Our target was a DUF302 domain-containing protein from the fungal family Polyporaceae. The site was the end of a helix and the loop running out of it, together with a small piece of a second loop. Nobody made or assayed any of these binders, so both the structures and the effects on binding were predictions.

Here was the target: MSKTVVQYTARRVTHETSLPIGEVLARLDKEINKPGGGPPLFRLLREAKDRTELEEGLNALTQGRDFVYFADSAYHRWLNTYFGTTGTPQTYVYVLGNPLIAQTMLQHDLSGALHIPPRILVTEEADAPGTRIVYDDPASTIPVPRSAGESVYAELQGAAETLSEKLEELVQTIIRQDQA

And here was the starting nanobody: QVQLVESGGGSVQAGGSLRLSCAASGTTDSIEVMGWFRQAPGKEREGVAALLTRLRGTYYADSVKGRFTVSLDNAKNTVYLQMNSLKPEDTALYYCAARSKATPLKVKPEDYDYWGQGTQVTVSA

A model of the two together, with the target as the first chain:
Amino acid sequence: MSKTVVQYTARRVTHETSLPIGEVLARLDKEINKPGGGPPLFRLLREAKDRTELEEGLNALTQGRDFVYFADSAYHRWLNTYFGTTGTPQTYVYVLGNPLIAQTMLQHDLSGALHIPPRILVTEEADAPGTRIVYDDPASTIPVPRSAGESVYAELQGAAETLSEKLEELVQTIIRQDQA
Amino acid sequence: QVQLVESGGGSVQAGGSLRLSCAASGTTDSIEVMGWFRQAPGKEREGVAALLTRLRGTYYADSVKGRFTVSLDNAKNTVYLQMNSLKPEDTALYYCAARSKATPLKVKPEDYDYWGQGTQVTVSA
Repeated sequence: MSKTVVQYTARRVTHETSLPIGEVLARLDKEINKPGGGPPLFRLLREAKDRTELEEGLNALTQGRDFVYFADSAYHRWLNTYFGTTGTPQTYVYVLGNPLIAQTMLQHDLSGALHIPPRILVTEEADAPGTRIVYDDPASTIPVPRSAGESVYAELQGAAETLSEKLEELVQTIIRQDQA
Repeated sequence: QVQLVESGGGSVQAGGSLRLSCAASGTTDSIEVMGWFRQAPGKEREGVAALLTRLRGTYYADSVKGRFTVSLDNAKNTVYLQMNSLKPEDTALYYCAARSKATPLKVKPEDYDYWGQGTQVTVSA
């Protein structure tokens, strides 16, 4: 019987945009195929018979993009209930990912599942118009050694960096404003 | 130690509007809730509106919903009460109050740690 604690430094990425949260969420839902994701994704993962069926189903759900919708939670709703208030700034946590990307990391370290699929926080600004989008950089949270001083596999590090790049690209897409 | 100073009270005819202000000073970073109470002659002090200073959720008594709006200017540590469509029944001494505990809101005077001096609002028919 043992317990091990490893401290590590994570990078928190924050983007701010003047776009209202409804517009940001609409763009996010489109980029990750929210209408097609969720329950159909989980059914595919449970019922696919082999690699081919899994790959074909996942490619159909992602629709040529990097990610598919898993789930979301609206924290402002239950906070209003608990405190007896209205008007708490909208605050959503989205879970989104792609098992075809996830396996490139999980094949090296199953503990990576703690941070796979990644989460994005999308919240209204309280003191100004606009929306804040936050995520913890996958390259800083997934390739973490099992104990102090141990190294991680280079392939795990590289795959996590690729996930970081794709996640940043997604966020840039949903906050991009049209040129006048 | 927190000090609260209200302003903006006065007399207005029914249907009119007033805006109350409450400036907080002192150790204001400990304040979790700011709220407004009122007391008419011969009546107990009652909660009118409240705001969670960090989460920004708001509460309104049923008698003022849709007519009153509470807001916070965080840079000035000032909470406002915009009172529209005023009625003679709104006539009272209005108090600003604050507390350090952000538990589920029950707008009871005994739950508040700090109080202003009060500002009079008089609404004539």

Numbering ran sequentially along each chain, with no antibody scheme. On the target, the helix supplied L79, T81, Y82 and F83, and the loops supplied G84 through P89, plus A126 and D127.

In the binder's CDR2, L52 lay against target F83 and T85, and L55 against F83. Binder R56 rested on target P89 and A126 and formed a salt bridge with D127, while binder T58 hydrogen-bonded to target T86. In CDR3, P104 met target Y82, and L105 shared a backbone hydrogen bond with target F83.

## Mutant 1: T58R

With T58R, predicted binding was essentially unchanged. Arginine kept the backbone-to-backbone hydrogen bond with target T86 but lost the additional bond that threonine had made to that backbone, suggesting the hydroxyl was dispensable. The starting design remained the current lead.

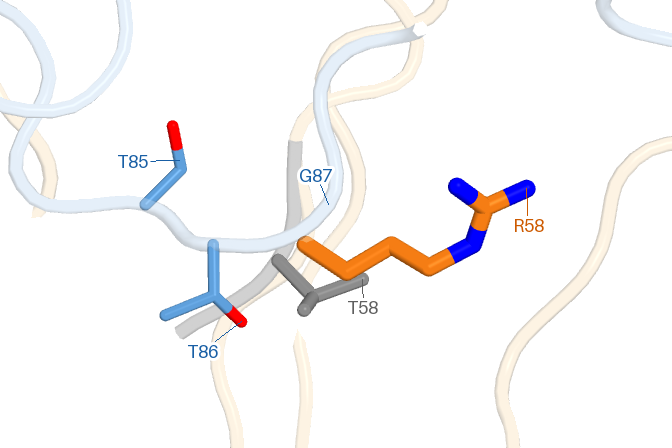
Binder T58R beside target T85, T86 and G87, with the old side chain in gray, the new one in orange and the target in blue. Only one of the repeated predictions is pictured each time, with dashes for its possible hydrogen bonds; the discussion ignores those that don't recur across predictions.

## Mutant 2: L55W/Y59S

L55W/Y59S sharply reduced predicted binding, and the nanobody could no longer be placed reliably. L55 had leaned on target F83, while Y59 had only grazed target G84. Tryptophan may have been too bulky, or the tyrosine may have supported CDR2.

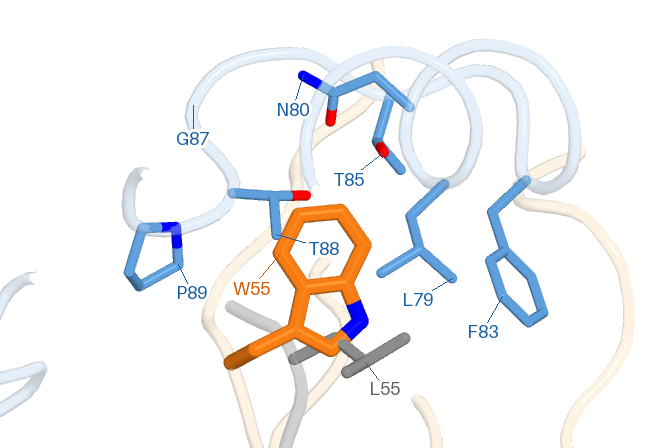
Binder L55W laid onto the current lead's pose, near target L79, F83 and P89.

## Mutant 3: L52D/L105M

For L52D/L105M, predicted binding was greatly reduced, with no trustworthy arrangement of the complex. Aspartate put a charge where leucine had covered target F83 and T85, and burying an unpaired charge is costly. That seemed the likelier cause, since methionine could in principle keep the backbone bond at 105.

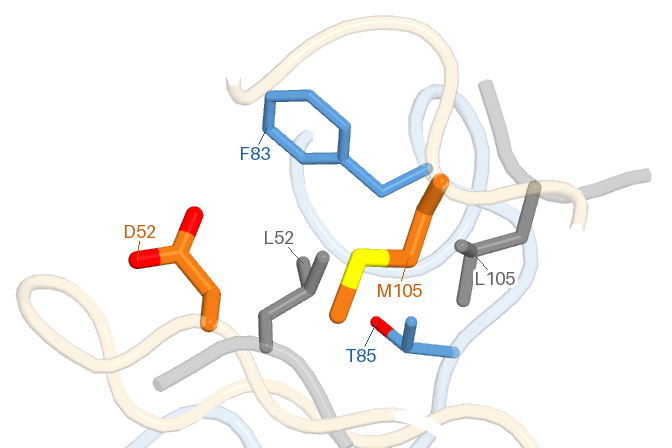
Binder L52D and L105M with target F83 and T85.

## Mutant 4: G57Y

The single mutation G57Y left predicted binding much reduced and the binding geometry uncertain. Binder G57 had only brushed the target loop from T85 to T88. Perhaps there was no room for a ring there, or CDR2 needed a backbone shape that glycine adopts most easily.

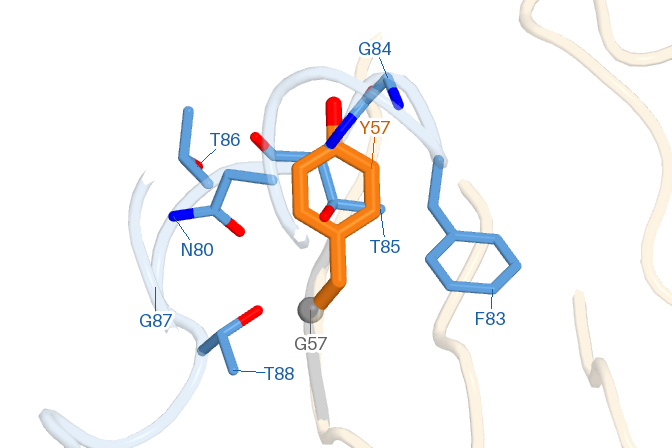
Binder G57Y superimposed on the current lead's pose, alongside target T85 through T88.

## Mutant 5: L105W

Predicted binding stayed about the same with L105W, and the mutation was not kept. Tryptophan made the same backbone hydrogen bond to target F83 as leucine had, and its large ring added no steady contact.

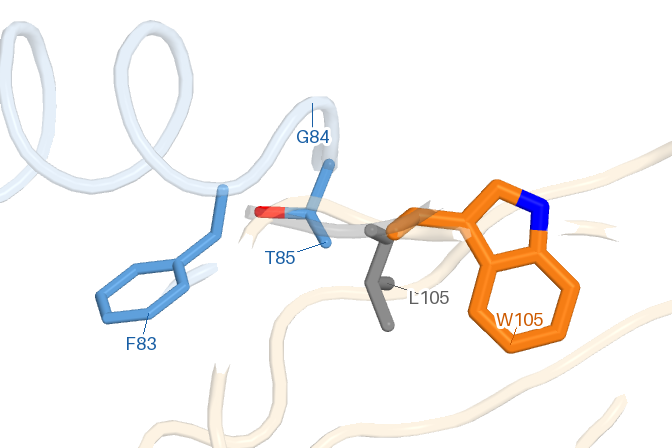
Binder L105W next to target F83, G84 and T85.

## Mutant 6: G57T/L105I

Pairing G57T with L105I reduced predicted binding severely, and no dependable complex emerged. Isoleucine still had the backbone needed to bond with target F83, so suspicion fell on threonine, whose branched side chain replaced the glycine beside the target loop.

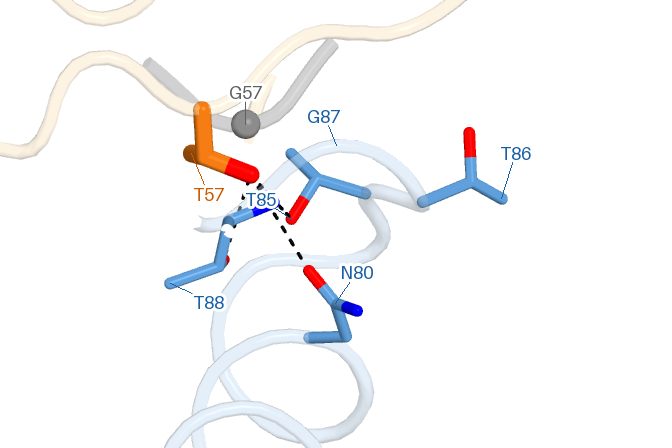
Binder G57T with target N80 and T85 through T88.

## Mutant 7: L55K/T58L

Next came L55K/T58L, and predicted binding was heavily reduced. Without a credible model of the complex, we could only reason from the old contacts. Lysine brought a charge toward the ring of target F83, and leucine removed the hydroxyl near target T86. Since T58R had tolerated that loss, lysine was the stronger suspect.

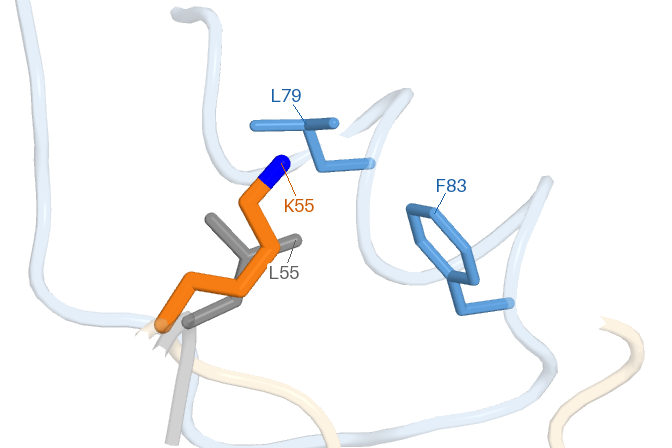
Binder L55K overlaid on the current lead's pose, by target L79 and F83.

## Mutant 8: T103G/L105I

T103G/L105I improved predicted binding and became the current lead. I105 kept the backbone bond to target F83 and also settled against T85. G103, like the threonine before it, only skimmed F83, but binder P104 now pressed against that ring. Glycine may have let CDR3 adjust, or isoleucine may have fitted better; the pair shared the credit. Seeing I105 accommodated here also strengthened the case against G57T.

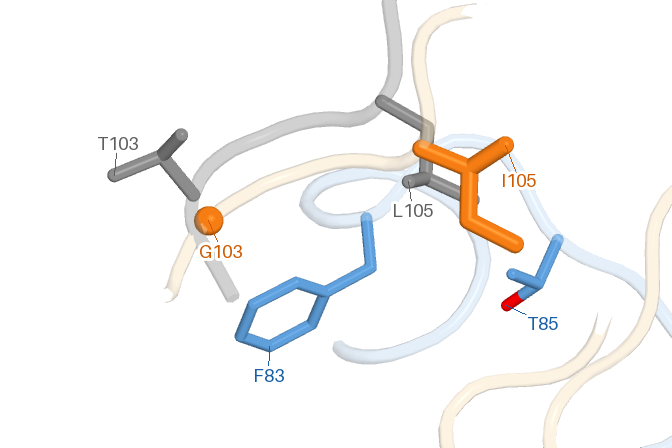
Binder T103G and L105I beside target F83 and T85.

## Mutant 9: L52Q/R56Q/T58S/P104Y

Predicted binding was strongly reduced by L52Q/R56Q/T58S/P104Y, and the binder's position became unclear. The glutamines replaced a hydrophobic partner of target F83 and the charge paired with target D127. Either loss could have mattered, as could the mutations at binder 58 and 104, which had contacted the target loop and helix, respectively.

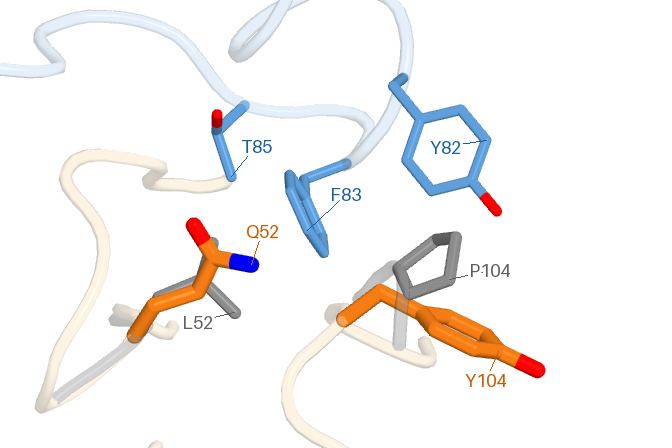
Binder P104Y and L52Q placed on the current lead's pose, with target Y82, F83 and T85.

## Mutant 10: L55Q/R56G/G103T/P104V

L55Q/R56G/G103T/P104V brought a large reduction in predicted binding, leaving no reliable contacts to read. It altered two side chains that had rested on target F83, removed the arginine that bridged to target D127 and reversed T103G. No one mutation could be blamed.

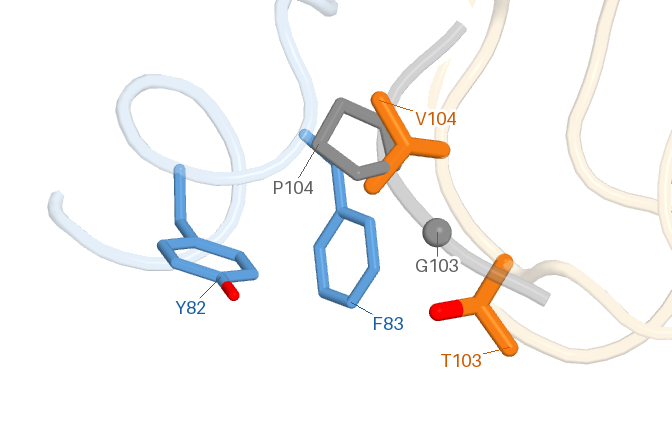
Binder G103T and P104V laid over the current lead's pose, near target Y82 and F83.

## Mutant 11: A102L

With A102L alone, predicted binding was improved, and this mutant took over as the current lead. Alanine had made no lasting contact, whereas the longer leucine reached target F83. Binder P104 eased away from that ring, so the new hydrophobic contact apparently outweighed the one given up.

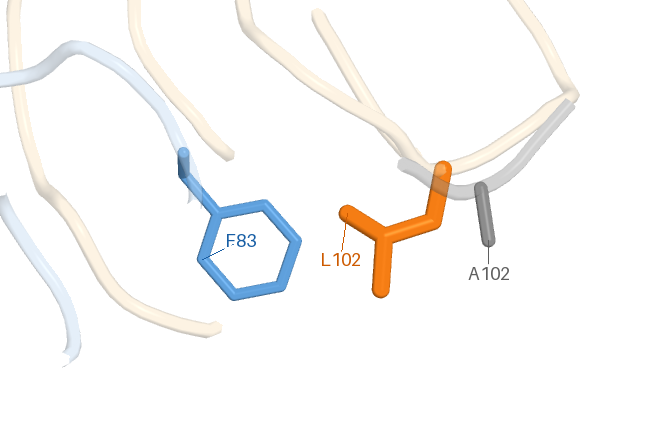
Binder A102L with target F83.

## Mutant 12: T58R/P104Y/V107A/D111E

Together, T58R/P104Y/V107A/D111E improved predicted binding, and all four were carried forward. R58 kept the backbone bond with target T86, lay along G87 and hydrogen-bonded to its backbone. Where proline had by now only brushed target Y82 and F83, Y104 sat firmly against both, and against G84. Binder positions 107 and 111 had no steady target contact before or after.

T58R had been neutral on the starting design, and P104Y had appeared in a mutant with much weaker predicted binding. Context evidently mattered, and the gain could not be assigned to either alone.

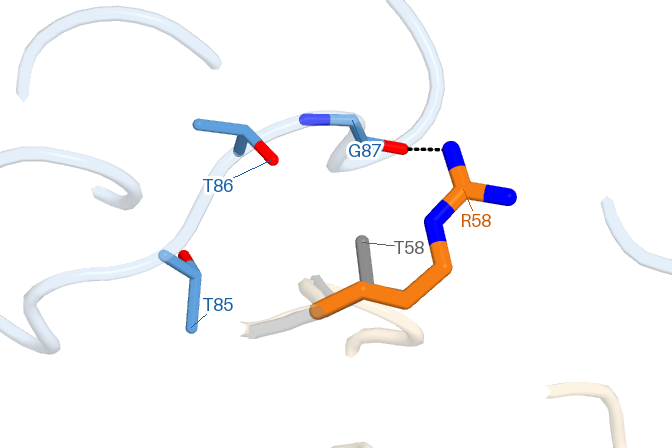
Binder T58R alongside target T85, T86 and G87.

## Mutant 13: L52I/L102G

After L52I/L102G, predicted binding was far weaker. I52 still contacted target F83 and T85, but G102 had nothing with which to reach F83. Given the gain from A102L, that loss was the natural explanation, though a subtler cost from isoleucine remained possible.

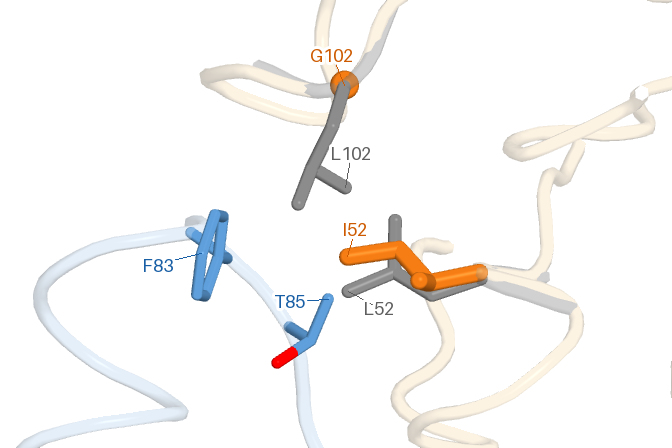
Binder L52I and L102G near target F83 and T85.

## Mutant 14: G57A/L102P/G103T/E110S

G57A/L102P/G103T/E110S reduced predicted binding drastically and gave no convincing complex. Two glycines at the interface gained side chains, and proline displaced the leucine on target F83, so both binder loops may have been distorted. Binder E110 had made no steady contact.

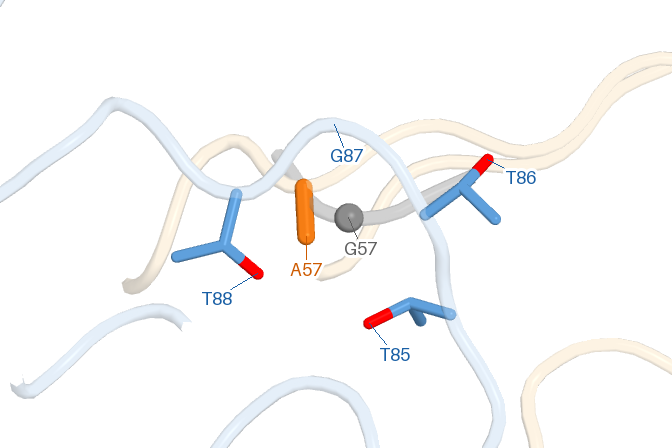
Binder G57A beside target T85 through T88.

## Mutant 15: L52W/L55Y/R58N/Y104L

With L52W/L55Y/R58N/Y104L, predicted binding was greatly reduced, and the binding mode was unresolved. Two larger aromatics may have crowded target F83. The shorter side chains at binder 58 and 104 may also have fallen short of target G87 and Y82.

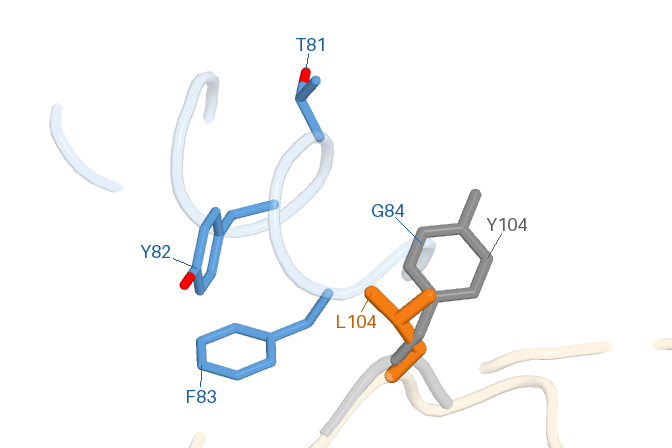
Binder Y104L set onto the current lead's pose, with target T81 through G84.

## What this target wanted

The best design was mutant 12, carrying T58R/A102L/T103G/P104Y/L105I/V107A/D111E relative to the start. Its predicted binding was greatly improved overall, and its interface was modelled with confidence.

Its sequence was: QVQLVESGGGSVQAGGSLRLSCAASGTTDSIEVMGWFRQAPGKEREGVAALLTRLRGRYYADSVKGRFTVSLDNAKNTVYLQMNSLKPEDTALYYCAARSKLGYIKAKPEEYDYWGQGTQVTVSA

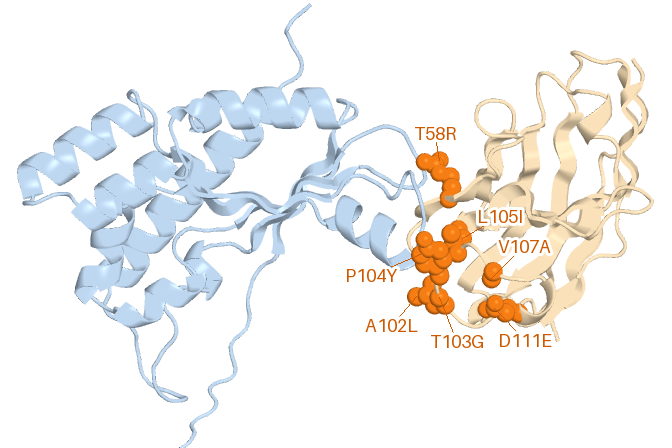
The final complex, with the target in pale blue, the binder in pale orange and side chains that differed from the start as orange spheres.

So what did the predictions favor? Above all, they favored a hydrophobic surround for target F83: leucines at binder 52, 55 and 102, with a tyrosine at 104 that also reached target Y82 and G84. Isoleucine at 105 combined a backbone bond to F83 with contacts on G84 and T85, and came with glycine at 103. Only for leucine at 102 was a predicted benefit isolated.

Along the target's loops, the favored design kept binder G57, used R58 to hydrogen-bond with the backbone of target T86 and G87, and held R56 against target P89 and D127.

The predictions disfavored every mutant that replaced binder G57, put polar or bulky aromatic residues at 52 or 55, or removed R56 or L102. Most of those mutations came in combination, so apart from G57Y, their individual costs remained inferences.